The binder covers a patch of a bacterial Knr4/Smi1-like domain-containing protein where a helix displaying a phenylalanine lies near glycine-containing loops, with charged side chains scattered around them.

Target sequence: MKPELDALEAWLGRPLPAAFVAALEQHGGRLVEPGLLLYAADELLERNRAFETSLYCPGYLAIGDDSGGRAVVMALDDHRQALFLVDHGAMTPDCFEPLAPSLEAWLEAGPCLPE

Starting binder, a 71-residue minibinder with two helices: MSREERRWVLREIRYKIFIILHKPFRRLHQAIKEADLSPEERKELLEMLKGSYKEIRGIIREIFEEIEEEA

Predicted starting complex, target first:
Amino acid sequence: MKPELDALEAWLGRPLPAAFVAALEQHGGRLVEPGLLLYAADELLERNRAFETSLYCPGYLAIGDDSGGRAVVMALDDHRQALFLVDHGAMTPDCFEPLAPSLEAWLEAGPCLPE
Amino acid sequence: MSREERRWVLREIRYKIFIILHKPFRRLHQAIKEADLSPEERKELLEMLKGSYKEIRGIIREIFEEIEEEA
């Protein structure tokens, strides 16, 4: 996990939130019904590069997707890591739909997507 | 191949489809935002683009559900 996170931080140009790193150890790589993939450490960079997250919504990191054209993005500058849902085809902050006020709250509630 | 492995392969294929698909949609989204349009015209075009993306997502979902059920 450390080398993958080092590469991601280098690509982002900033450190990852400690709370997010802890969440990766517990939840990374999980498929949560009905079809949410929470990225493992070795998937984060590849997925974020492929969907160009740094270009279209700097200050956010995609942490999962539904394999159906939507991503879950996390605010990097927020102390609670607020979460949003967004279409890959319109991945800009003005298109974000609120998903959870914090990463911690979402994980405690049993992470899922609205239908 | 097991059902679980087949579902994983199909998920990866859908992921690759959206890697390709999202690019023209983001390009069109940006072009509409930059165009010399009234606020009403811009809103209407962005809503049409969003609707088109949602329709394509639905079609892709249905196709892959049929594939998973057949084999």

Every structure and outcome here is a computational prediction, untested by experiment. Each mutant is built on, and compared with, the working design, meaning the best binder so far. Mutations always refer to the binder.

R14->Y + Y53->A scores far below the starting design. R14, on the first helix, and Y53, on the second, originally hydrogen-bond to the target's loop backbone, at S67 and at G69 and G89 respectively. The mutant cannot be placed reliably on the target, and the loss cannot be assigned to either mutation alone.

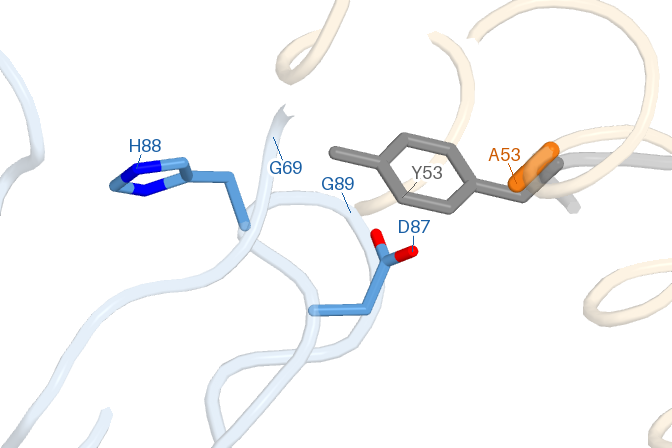
Y53->A near target G69, D87, H88 and G89, with the old side chain gray, the new one orange and target residues blue. The close-ups each come from a single predicted structure, whose polar contacts are dashed; the description keeps to bonds found in a majority of the models.

With Y15->F, on the first helix, computed binding goes down. Phenylalanine lies against target R47 and F51 just as tyrosine does. The missing hydroxyl may matter beside a charged residue, but the contacts do not explain the drop.

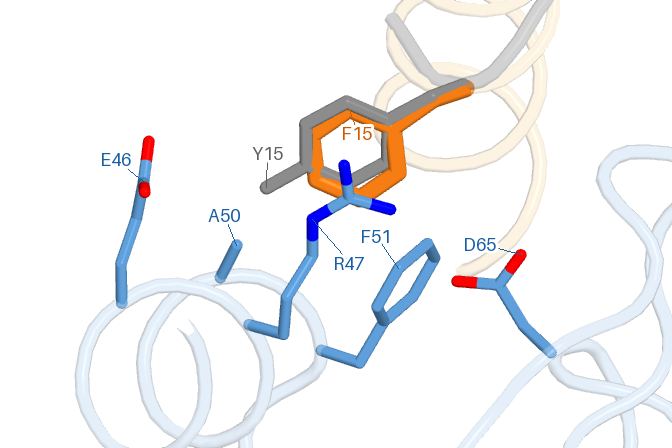
Y15->F with target E46, R47, A50, F51 and D65.

F18->L makes the modelled interaction weaker. From the first helix, F18 spans target F51, G68 and G69, whereas leucine reaches only the glycines. Glycine leaves the backbone exposed, and a flat ring probably suits the job of covering it while also meeting another aromatic.

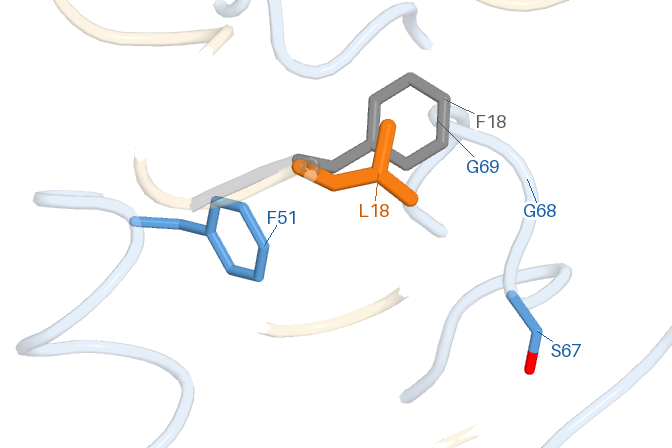
F18->L with target F51, S67, G68 and G69.

R14->Y alone scores below the working design. Tyrosine rests against target S67 and G68 but gives up arginine's hydrogen bond to the S67 backbone, a likely cost. The drop is smaller than when Y53->A accompanies it, suggesting that binder Y53 helps hold the complex together.

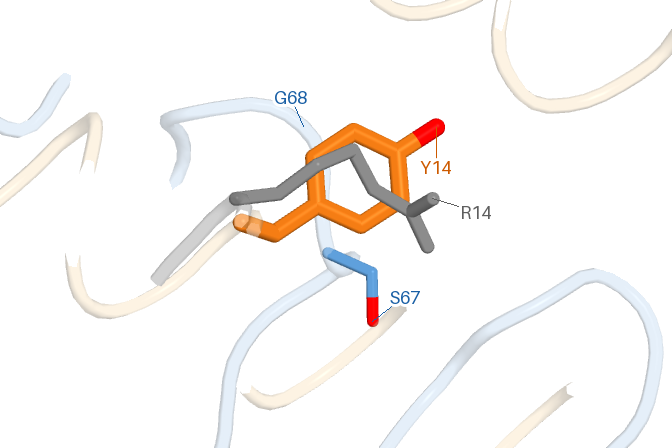
R14->Y beside target S67 and G68.

For E44->R + E70->Q, computed binding goes up, and this mutant becomes the working design. Neither position, both on the second helix, makes lasting contact with the target before or after. Making the binder less negative may suit this acidic target, though no contact accounts for the gain.

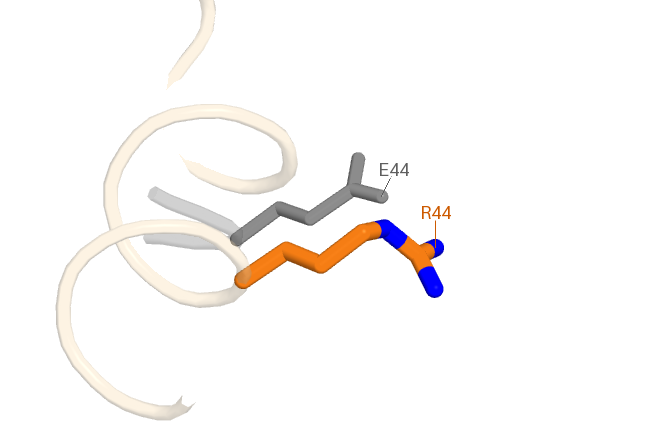
E44->R, with no target residue near enough to draw.

Y15->D weakens the modelled interaction. Aspartate forms a salt bridge with target R47 and a hydrogen bond to S67, but abandons F51 and sits near the like-charged D65. Binder E12 also loses its own bridge to target R47. The new charge pair seems a poor trade for the ring.

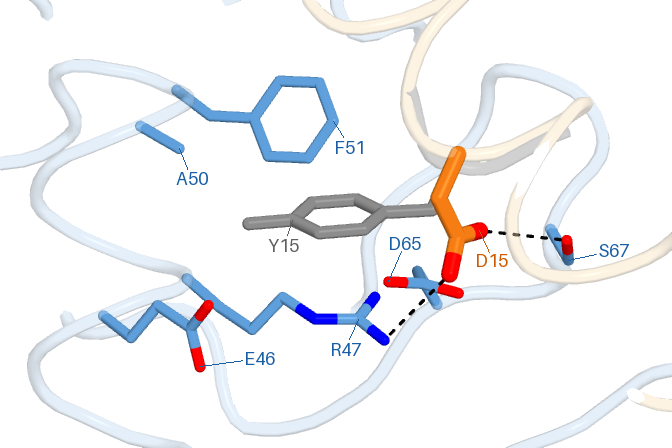
Y15->D with target E46, R47, A50, F51, D65 and S67.

R26->M, on the first helix, scores above the working design and is carried forward. Arginine hydrogen-bonds to the backbone of target F51 and H88. Methionine gives that up, keeps contact with target Y56, G89 and M91, and adds A90. Binder H22 now takes over the backbone bonds and meets target Y56. A flexible nonpolar chain appears to fit this patch while leaving room for the histidine.

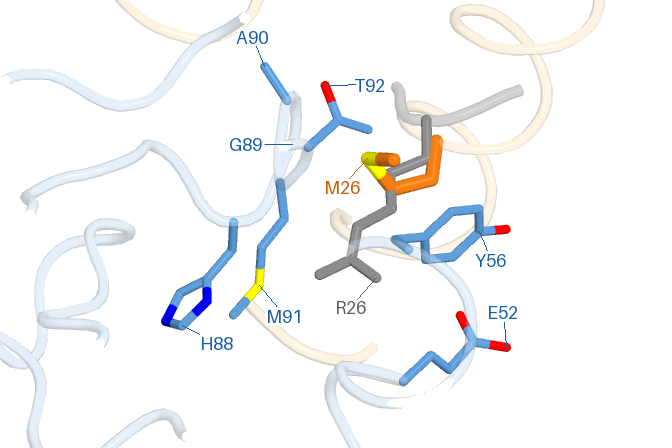
R26->M with target E52, Y56, H88, G89, A90, M91 and T92.

H29->Y leaves computed binding about level, and histidine stays. Further along the first helix, H29 only grazes target A90, T92, D94 and C95. Tyrosine settles against A90, T92 and C95 and hydrogen-bonds to D94, showing that added contact need not improve a prediction.

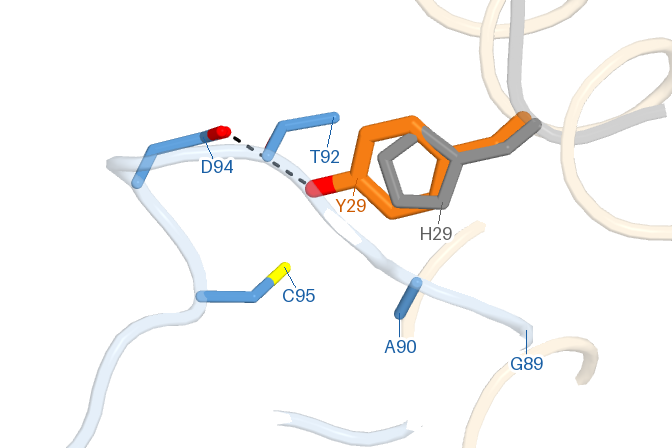
H29->Y with target G89, A90, T92, D94 and C95.

The modelled interaction gets weaker with R14->Y + Y15->Q. Position 14 again loses its bond to the target's S67 backbone. In the working design, Y15 now hydrogen-bonds to target E46 besides touching E46, R47 and F51. Glutamine bonds to R47 and D65 instead and leaves F51, as does binder F18. Either mutation could contribute.

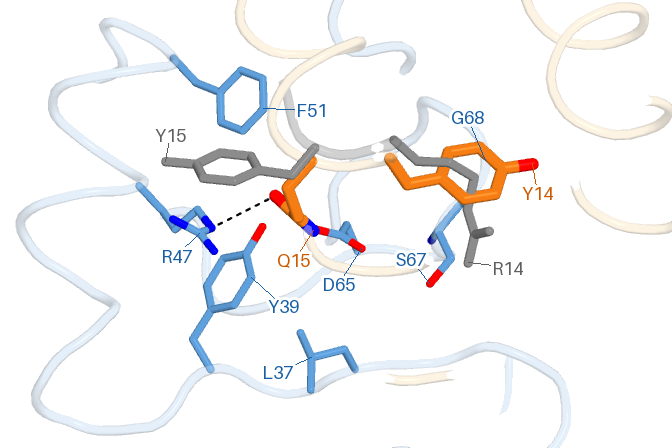
R14->Y + Y15->Q with target L37, Y39, R47, F51, D65, S67 and G68.

R7->L + G51->A raises computed binding and becomes the working design. R7, early in the first helix, only brushes target L31, and leucine has no persistent partner. Binder position 51, on the second helix, has none in either form. Elsewhere, binder W8 gains contact with target R30, and binder H29 with target A90. Alanine favors helices more than glycine does and may steady the fold, but its effect is not isolated.

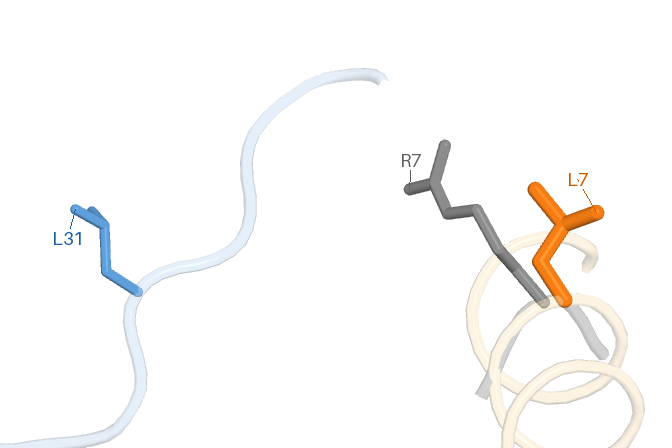
R7->L near target L31.

Y15->K + R61->E scores far below the working design. Lysine replaces tyrosine's contacts with a positive charge close to target R47. On the second helix, R61 forms a salt bridge with target D66 and bonds to the G68 backbone, and glutamate does neither. Both new charges look mismatched to their surroundings.

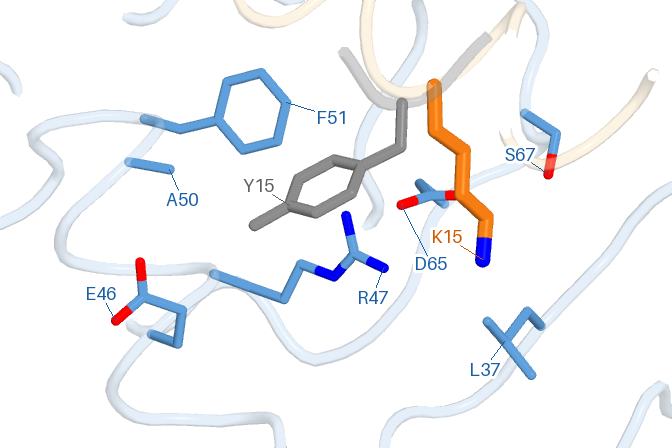
Y15->K with target L37, E46, R47, A50, F51, D65 and S67.

Under the reversal M26->R, computed binding goes down. Arginine reclaims the backbone of target F51 and H88, while binder H22 loses those bonds and its contact with target Y56. This supports the idea that positions 22 and 26 compete for the same backbone groups.

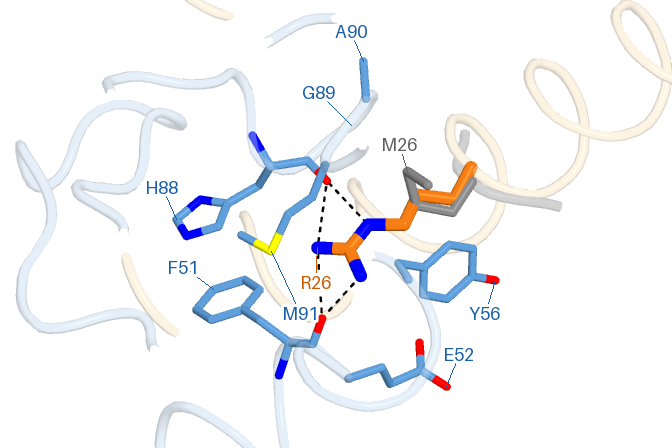
M26->R with target F51, E52, Y56, H88, G89, A90 and M91.

M26->Q + K33->H gives a weaker modelled interaction. Glutamine keeps methionine's neighbors and adds backbone bonds to target G89 and M91, yet binder H22 again loses its hold on the target's F51 backbone and Y56. Late in the first helix, K33's salt bridge to target D94 becomes a hydrogen bond from histidine. Either change could be responsible.

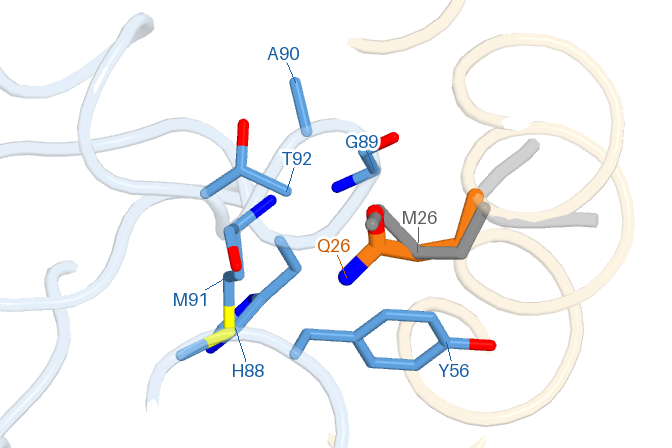
M26->Q with target Y56, H88, G89, A90, M91 and T92.

Computed binding falls sharply with F18->M. Like leucine, methionine keeps target G68 and G69 but misses F51, and binder Y15 also loses its bond to target E46. Being nonpolar is apparently not enough at this position.

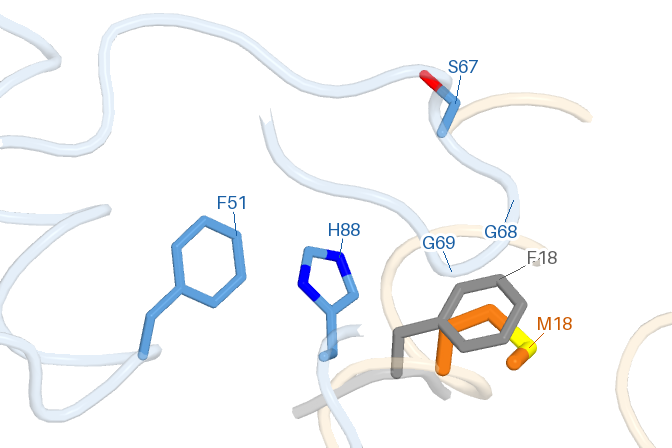
F18->M with target F51, S67, G68, G69 and H88.

R11->N + H29->I scores below the working design. R11, on the first helix, hydrogen-bonds to target S67, which the shorter asparagine no longer engages. Isoleucine touches target A90 as histidine does. The lost reach at position 11 is the more visible change, though the mutations are not separated.

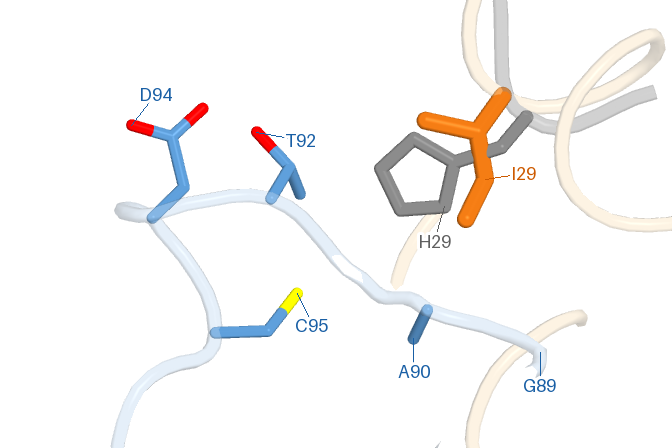
H29->I with target G89, A90, T92, D94 and C95.

With R11->E + Y15->L, the modelled interaction gets weaker. Glutamate only skims target S67, and leucine keeps target R47 and F51 but cannot bond to E46. Binder W8 and E12 lose contacts too, hinting that this end of the helix sits less securely.

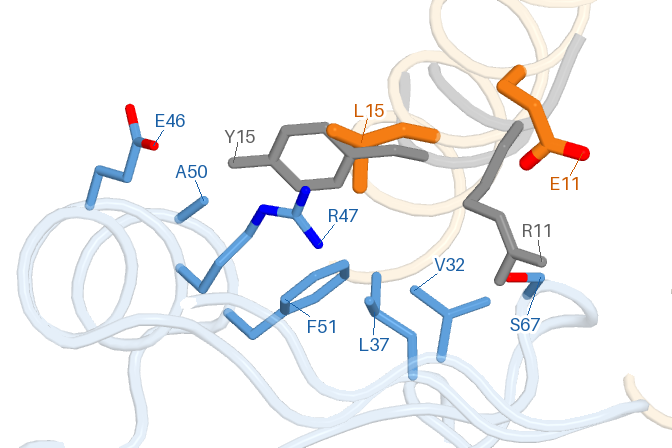
R11->E + Y15->L with target V32, L37, E46, R47, A50, F51 and S67.

F18->N scores far below the working design. Asparagine retains target F51 but leaves G68 and G69, the opposite of leucine and methionine. Of the side chains tried here, only phenylalanine spans both the helix and the loop, which probably explains its advantage.

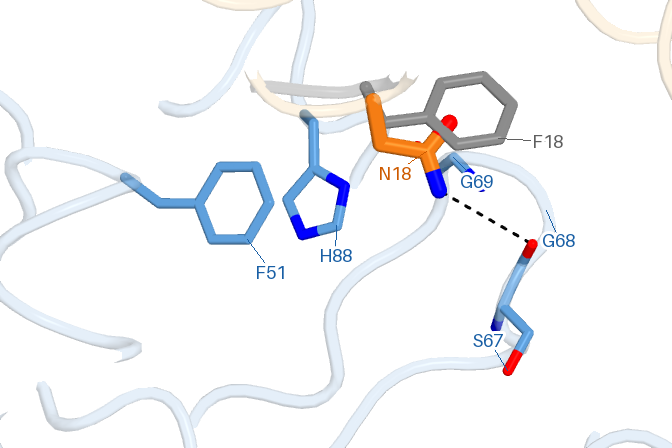
F18->N with target F51, S67, G68, G69 and H88.

R14->N + R57->Y sends computed binding down steeply. Asparagine hardly reaches target S67, and binder R11 loses S67 as well. On the second helix, R57 forms a salt bridge with target D87 despite lying near the positive R70. Tyrosine rests on target G68 and G69 without that bridge. Losing polar anchors on both helices plausibly explains the drop.

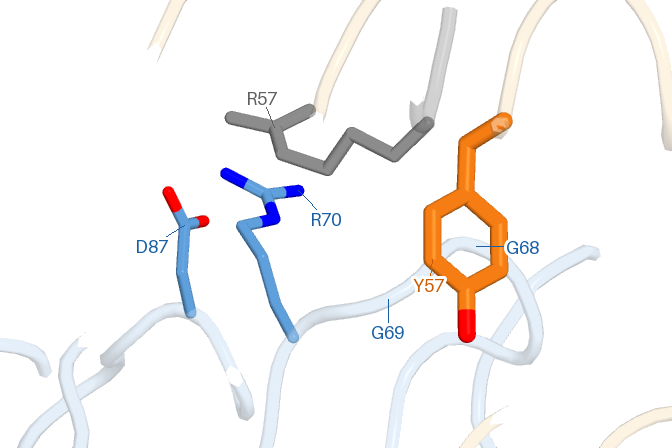
R57->Y with target G68, G69, R70 and D87.

The best design overall carries R7->L + R26->M + E44->R + G51->A + E70->Q. It scores far above the start, and its interface is predicted with confidence.

Final sequence: MSREERLWVLREIRYKIFIILHKPFMRLHQAIKEADLSPEERKRLLEMLKASYKEIRGIIREIFEEIEEQA

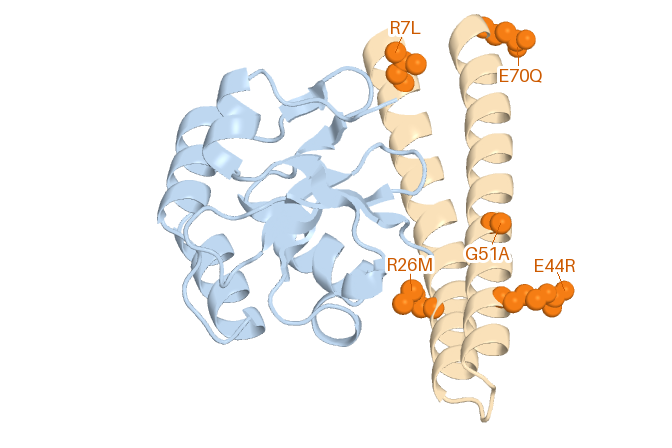
The final complex, with the target pale blue, the binder pale orange and side chains that differ from the start as orange spheres.

For this target, the predictions favor an aromatic center. Binder F18 bridges target F51 and the G68 and G69 loop, Y15 covers target R47 and F51 while bonding to E46, and Y53 lies across target G69 and G89. At binder position 26 they favor nonpolar methionine against target Y56, A90 and M91, leaving H22 to bond with the backbone nearby.

Around that center, they favor long, positive side chains: binder R11 and R14 at target S67, R57 at target D87, R61 at target D66, and K33 at target D94. Of these, only R14 is tested alone, so the others are less certain. Paired changes with little direct contact, which remove acidic residues or include replacing a helical glycine, also improve computed binding.

The predictions argue against replacing the aromatics at binder positions 15 and 18, putting either charge at 15, restoring arginine at 26, or trading away the arginines that reach the target's loops. A new hydrogen bond or salt bridge is no assurance of better predicted binding, especially when it displaces a neighbor's contacts.